Minibinder design against a Cytophagales coproporphyrin ferrochelatase

The site on this coproporphyrin ferrochelatase from Cytophagales posed a problem of mixed chemistry. A helix bearing leucine, valine and methionine lay among loops with polar and charged groups, so a binder had to cover nonpolar surface without burying those groups unpartnered.

Target sequence: MEIVRTWQTIPGIQFVSRFVEDELYLQTLVEVARPYVQKQAWDHYLFSYHGVPERQIYKGSCGDYCKINATCCATYTPQNQHCYRAQCFYNSRLLGERLGLRPDQYTTCFQSRLGKDPWIQPYADDLIRQLPKEGKKKVLAFSPAFVSDCLETTVEVGEAFKEVFLEHGGEQWELVPSLNVHPLWVKCLQEMVLRRSGN

Starting binder, 82 residues: QEELYVPKETFKQLLKALIDRYEKNGSFSEDFIKKLKKMLDSLNKTDEDYVFSIIFDDDDDEAIFEFTTPDGYFRARLRRRR

A model of the two together, with the target as the first chain:
Amino acid sequence: MEIVRTWQTIPGIQFVSRFVEDELYLQTLVEVARPYVQKQAWDHYLFSYHGVPERQIYKGSCGDYCKINATCCATYTPQNQHCYRAQCFYNSRLLGERLGLRPDQYTTCFQSRLGKDPWIQPYADDLIRQLPKEGKKKVLAFSPAFVSDCLETTVEVGEAFKEVFLEHGGEQWELVPSLNVHPLWVKCLQEMVLRRSGN
Amino acid sequence: QEELYVPKETFKQLLKALIDRYEKNGSFSEDFIKKLKKMLDSLNKTDEDYVFSIIFDDDDDEAIFEFTTPDGYFRARLRRRR
């Protein structure tokens, strides 16, 4: 097993609020994605994020504004800017815009569901079974929140989701690699540090 | 407050970039850079994979670099001055 679990299996929610709209982060994702996007005509694009139980959204959300699993995450506002689900949808919209995608060409979804409690939707494992039935048989997947390759990306999305998608009538499934050590990603991290080094 | 976990090579390249910037234009304190150099030296002497974290704290305007090995704990903190 080439993937080191201790630094690729991060507990809980990583991340998204820190760099959801950061220019260098988004530019890096687009540059890594470009050769995959250009490889062929894709029927659909899937942005997969780590899921969380719905109760965690209620605990950390914007009071009465959050209607979880409704259209409140369709816009990004001062009221929901700290809501994890809203951040994932916003990150997807920013990426979709930079990749030249229409909103009907991509779907935001949540992976890694565990246990009996309701988790935030849409569920990735439901979508990978449904997309081929809708005629979307060539899918390019992204793991934007996972900035380094890990079990949740290369194995779960890259292998397990691919297998299920193909089994249910899909034809092509590829995962865009994580940012890993891309020079623009290292620069993004450096700029985040510099922002905190001032006087 | 967010904790970002990164692979060893990403962490090393970030440390190198910060040290290089200091050497070119004096960014950051000398004490912070000494800690980063110690971290980089430690990372170059081991092949083991550890948890490498960068913690960004907007409330205190700080970034913390840390990792733990069986032999010790390494931490460097950068904080914005008022």

All structures and binding outcomes here were predicted by computation, and none was measured. Each variant was made from and compared with the current lead, initially the starting binder. Mutations always refer to binder residues.

1. Tried R81->K; predicted binding to the target held steady. Neither side chain made a lasting target contact from this loop position, and the charge was conserved. The mutation was not kept.

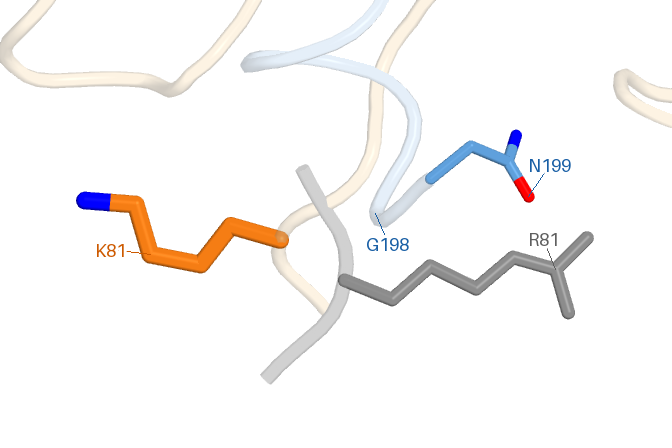
R81->K near target G198 and N199, with the old side chain gray, the new one orange and target residues blue. The close-ups each come from a single predicted structure, whose polar contacts are dashed; the text goes by what most predictions agree on, which may be fewer bonds.

2. Binding-wise, the L14->V/F56->G variant was predicted to be severely impaired. Binder L14, in helix 1, had rested against target L189 and Q190, while binder F56, in strand 2, had covered target M192, V193 and R196. The variant could not be placed reliably. Shrinking both side chains probably removed much of the nonpolar contact, though their effects could not be separated.

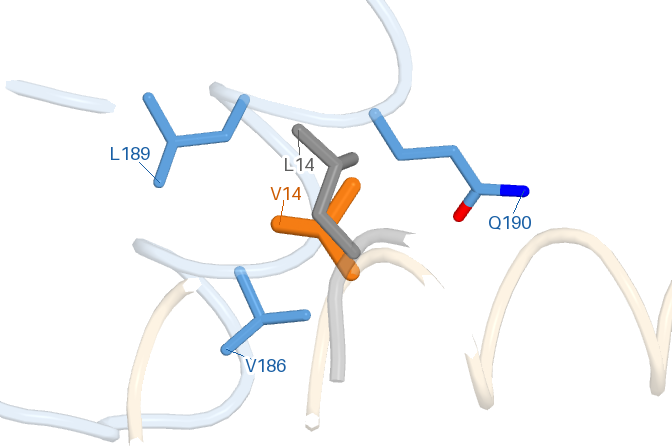
L14->V with target V186, L189 and Q190.

3. With R81->H, the complex was expected to form about as readily. Histidine, like arginine, found no stable partner on the target, suggesting that a full positive charge was unnecessary here. The current lead stayed.

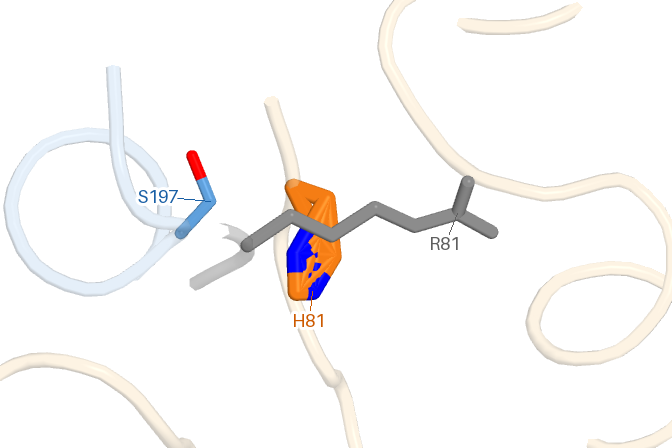
R81->H near target S197, with the old binder laid onto the new pose.

4. Tried R80->P/R81->P; modelled binding stayed about level. Binder R80 had hydrogen-bonded to the backbone of target R195 and R196 and leaned on G198. The prolines only grazed target R196, S197 and G198, so those loop hydrogen bonds appeared dispensable. Neither proline was kept.

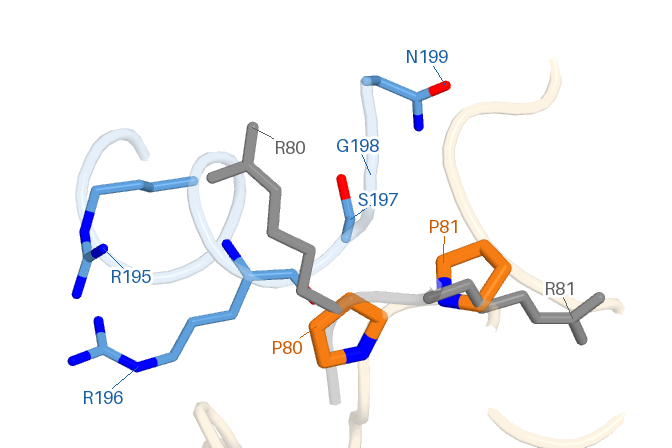
R80->P/R81->P beside target R195 through N199.

5. Predicted binding of the V6->A/E9->R variant was greatly impaired. Binder V6, in a loop, had made no steady contact, and binder E9, in helix 1, had touched target V181. No dependable binding mode emerged. Either the smaller loop residue or the charge reversal could have been responsible.

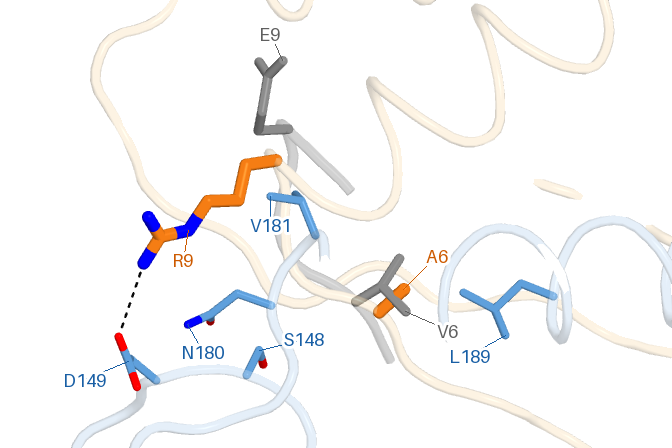
V6->A/E9->R with target S148, D149, N180, V181 and L189.

6. After L14->N/F56->Y, the complex was expected to form far less readily. Its geometry became uncertain. Asparagine put a polar amide where leucine had met target L189 and Q190, and tyrosine added a hydroxyl to the ring that had met target M192, V193 and R196. Burying either polar group may have been costly.

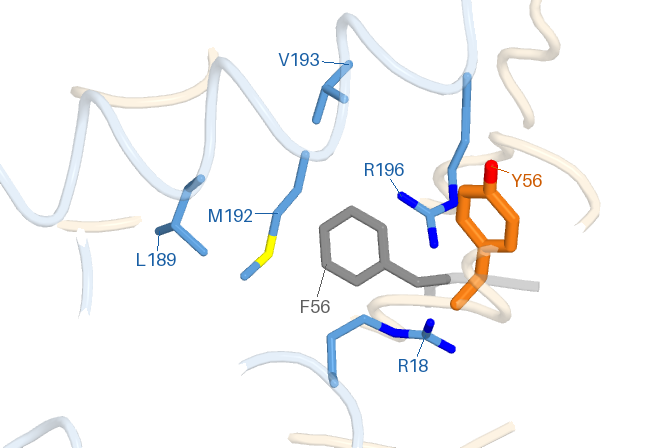
F56->Y with target R18, M192, V193 and R196, the variant laid onto the earlier design's pose.

7. Tried E9->A; computed binding held steady, and the current lead stayed. Alanine only brushed target V181, against which glutamate had packed. Loss of the acid alone therefore seemed unlikely to explain variant 5.

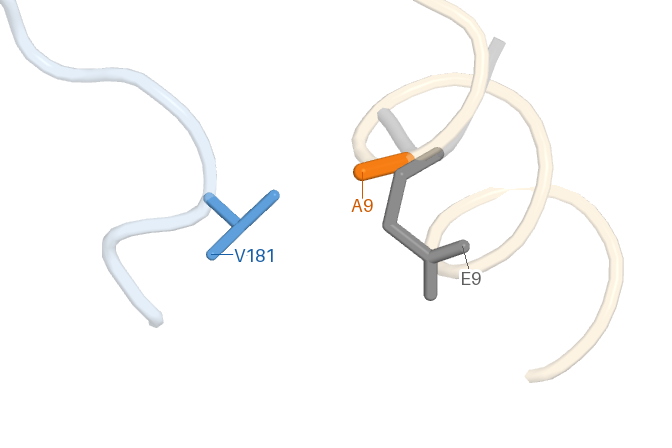
E9->A beside target V181.

8. Binding-wise, the D58->W variant was impaired in the prediction. From its loop, binder D58 had formed salt bridges with target R18 and R196, whereas the variant had no well-defined placement. A bulky, neutral indole presumably could not replace a carboxylate between two arginines.

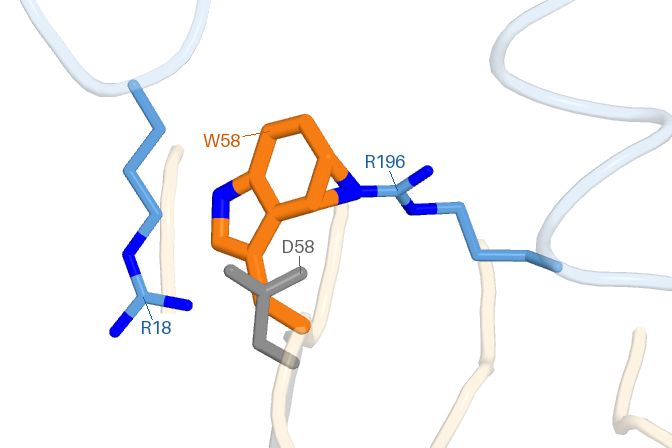
D58->W with target R18 and R196.

9. With V6->A/R81->E, the complex was predicted to form less readily. Neither original residue had held a steady contact, and the new arrangement was uncertain, so contacts did not explain the loss. V6->A was shared with variant 5, which made it a suspect without isolating it.

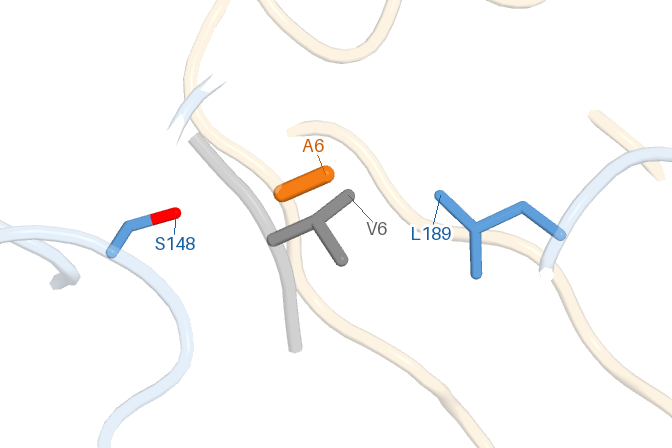
V6->A with target S148 and L189.

10. Tried L14->Y; predicted binding dropped sharply. Leucine's fit against target L189 and Q190 gave way to a complex that could not be modelled confidently. This single mutation showed that binder position 14 mattered on its own, probably because a large, polar-tipped ring fitted poorly between the helices.

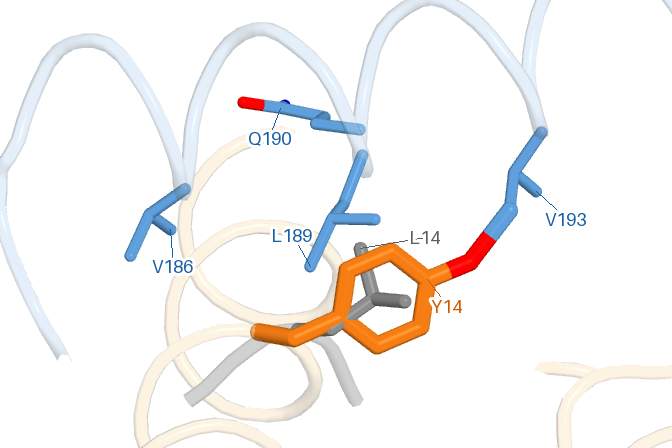
L14->Y among target V186, L189, Q190 and V193.

11. Modelled binding of the V6->I/P7->L variant was improved. Binder I6 reached target N180, where valine had lacked a partner, and binder L7 kept proline's contact with target S148 while adding P11. The binder shifted: its E3 met target C150, its F28 met target V193, and its I54 formed a backbone hydrogen bond with target G12. Binder E2 and D58 lost their salt bridges to target R18. Larger aliphatic residues may have filled the space beside the target loops better. Both were carried forward in the current lead.

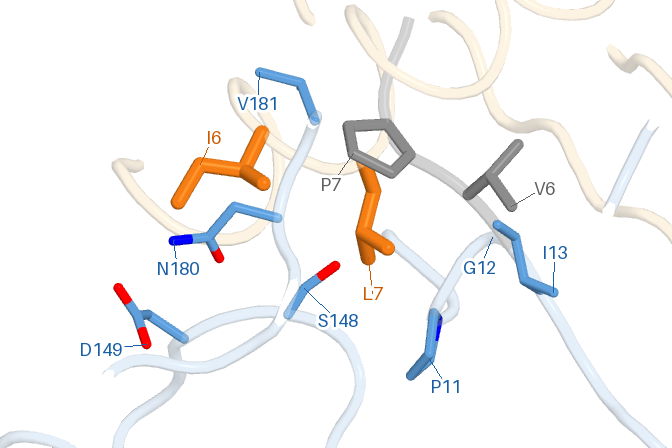
V6->I/P7->L with target P11, G12, S148 and N180.

12. After E3->R, the complex was expected to form more readily. Glutamate, in strand 1, had touched target C150, but arginine had no steady partner. The gain may instead have come from the accompanying shift, in which binder L4 settled against target F19 and W185 and the backbone of binder Y5 hydrogen-bonded to target S148. The contacts of binder I6, L7 and I54 with target N180, P11 and G12, respectively, disappeared. This variant became the current lead.

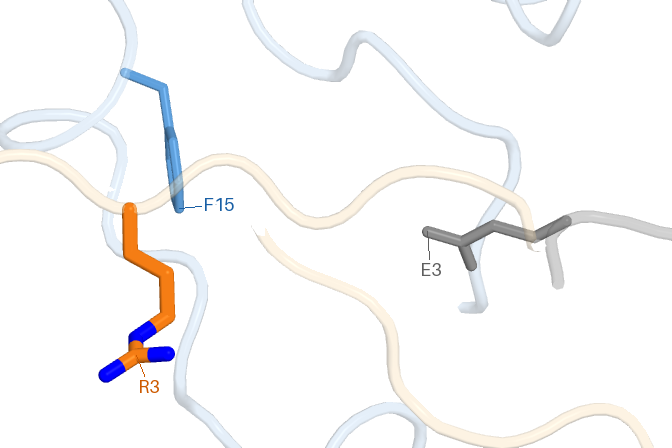
E3->R near target F15, with the old binder laid onto the new pose.

13. Tried Y5->R/D49->E; computed binding dropped. Binder Y5 had lain against target I10 and bonded to S148, and arginine did neither. Binder loop position 49 had no steady contact in either form. The binder slid, regaining some contacts seen in variant 11, while its L4 left target F19 and W185 and its I6 left target L189. Losing the tyrosine was the likelier cause, though it was not tested alone.

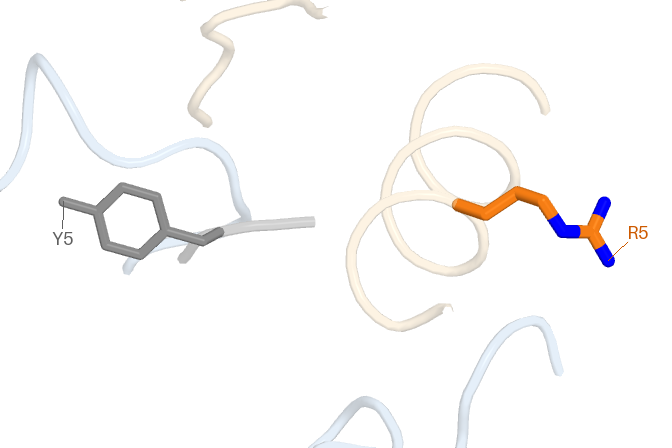
Y5->R, with the old binder laid onto the new pose and no target residue close enough to draw.

14. Binding-wise, the F56->V variant was predicted to be heavily impaired. Valine still touched target M192 and R196 and added R18, but lost V193. The short, branched side chain apparently could not cover the target helix as the flat phenyl ring had.

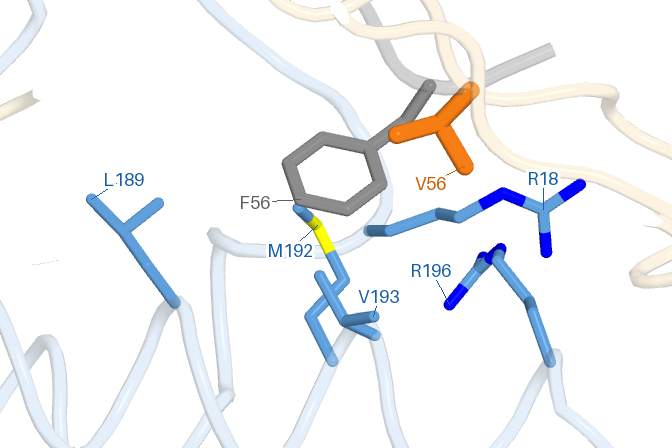
F56->V with target R18, L189, M192, V193 and R196.

15. With F28->Y/R80->K, the complex was expected to form less readily. Binder Y28, in a loop, retained target L194 and S197 but lost V193. Binder K80 kept only the backbone bond to target R196, and binder I6 parted from target L189. Since position 80 had tolerated proline in an earlier background, the added hydroxyl near nonpolar surface seemed the more plausible cause.

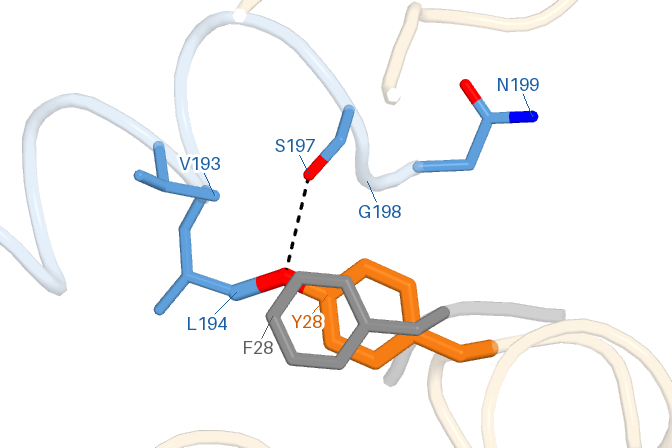
F28->Y with target V193, L194 and S197.

16. Tried D49->N/E62->N; modelled binding fell. Binder N49 brushed target V4, where aspartate had made no steady contact. Binder position 62, in strand 3, went from grazing target R196 to bonding with it through the backbone, and binder E2 regained its salt bridge to target R18. These gains did not explain the decline, although removing two acids may have reduced attraction to the target's arginines.

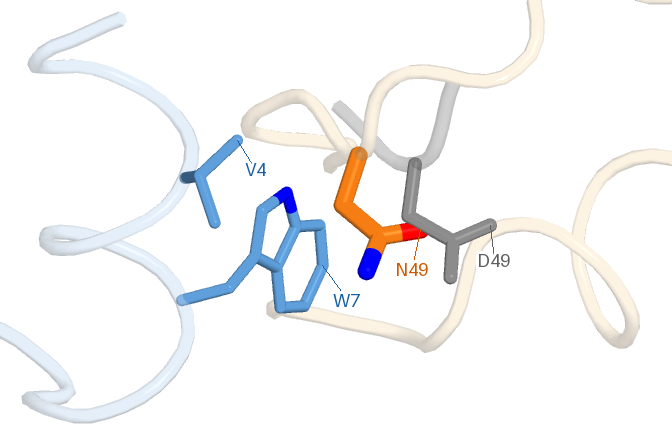
D49->N near target V4 and W7.

17. Predicted binding of the I54->V/D61->H variant was improved, and both mutations were kept. In strand 2, binder I54 had packed against target L189, whereas valine only skimmed V193. In strand 3, binder D61 had grazed target R196, and histidine grazed S197 as well. Elsewhere, binder E2 gained a hydrogen bond to the backbone of target F19 and a salt bridge with R196, and the backbone of binder R3 bonded to target Q14. Binder F28 lost target S197, and binder R80 lost its bonds to target R195 and R196. The benefit may have been indirect, through a better seated strand 1, and could not be assigned to either mutation.

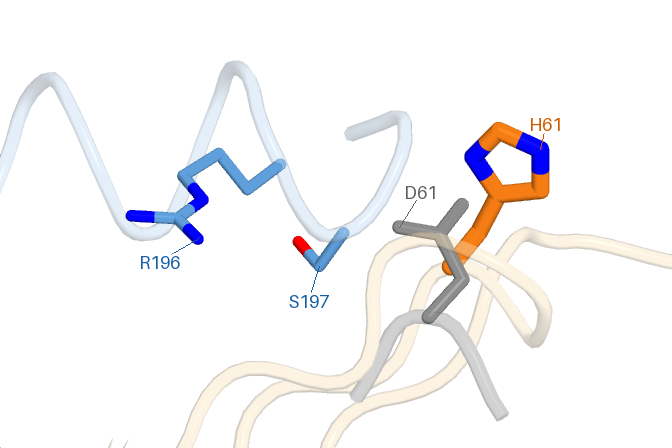
D61->H beside target R196 and S197.

The best design overall was variant 17, carrying E3->R/V6->I/P7->L/I54->V/D61->H. It was predicted to bind far better than the starting binder, with a confidently modelled interface.

Final sequence: QERLYILKETFKQLLKALIDRYEKNGSFSEDFIKKLKKMLDSLNKTDEDYVFSVIFDDDDHEAIFEFTTPDGYFRARLRRRR

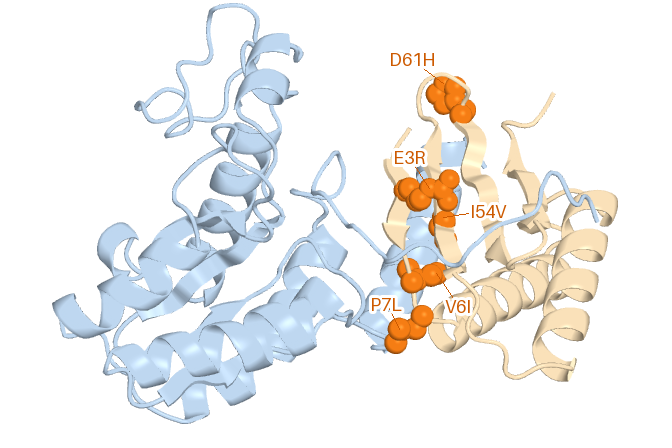
The whole final complex, with the target pale blue, the binder pale orange and side chains that differ from the start as orange spheres.

Taken together, the predictions favored a closely fitted nonpolar cover for the target helix. This meant leucine at binder position 14 against target L189 and Q190, and phenylalanine at binder position 56 across target M192, V193 and R196, supported by binder L18, F28 and F65. At the rim they favored acids, with binder D58 pairing with target R18 and R196 and binder E2 also reaching R196. They also favored sizeable hydrophobic or aromatic residues at binder positions 4 to 7, a stretch that met target F19, W185 and L189 and offered backbone hydrogen bonds to target Q14 and S148.

Binder positions 80 and 81 tolerated several replacements, and position 9 accepted alanine. The clearest changes to avoid were a bulky ring at 14, a small side chain at 56 and a large neutral residue in place of D58. Paired mutations cautioned, less firmly, against shrinking position 6, replacing Y5, adding polar groups at 14, 28 or 56, and neutralizing D49 and E62 together.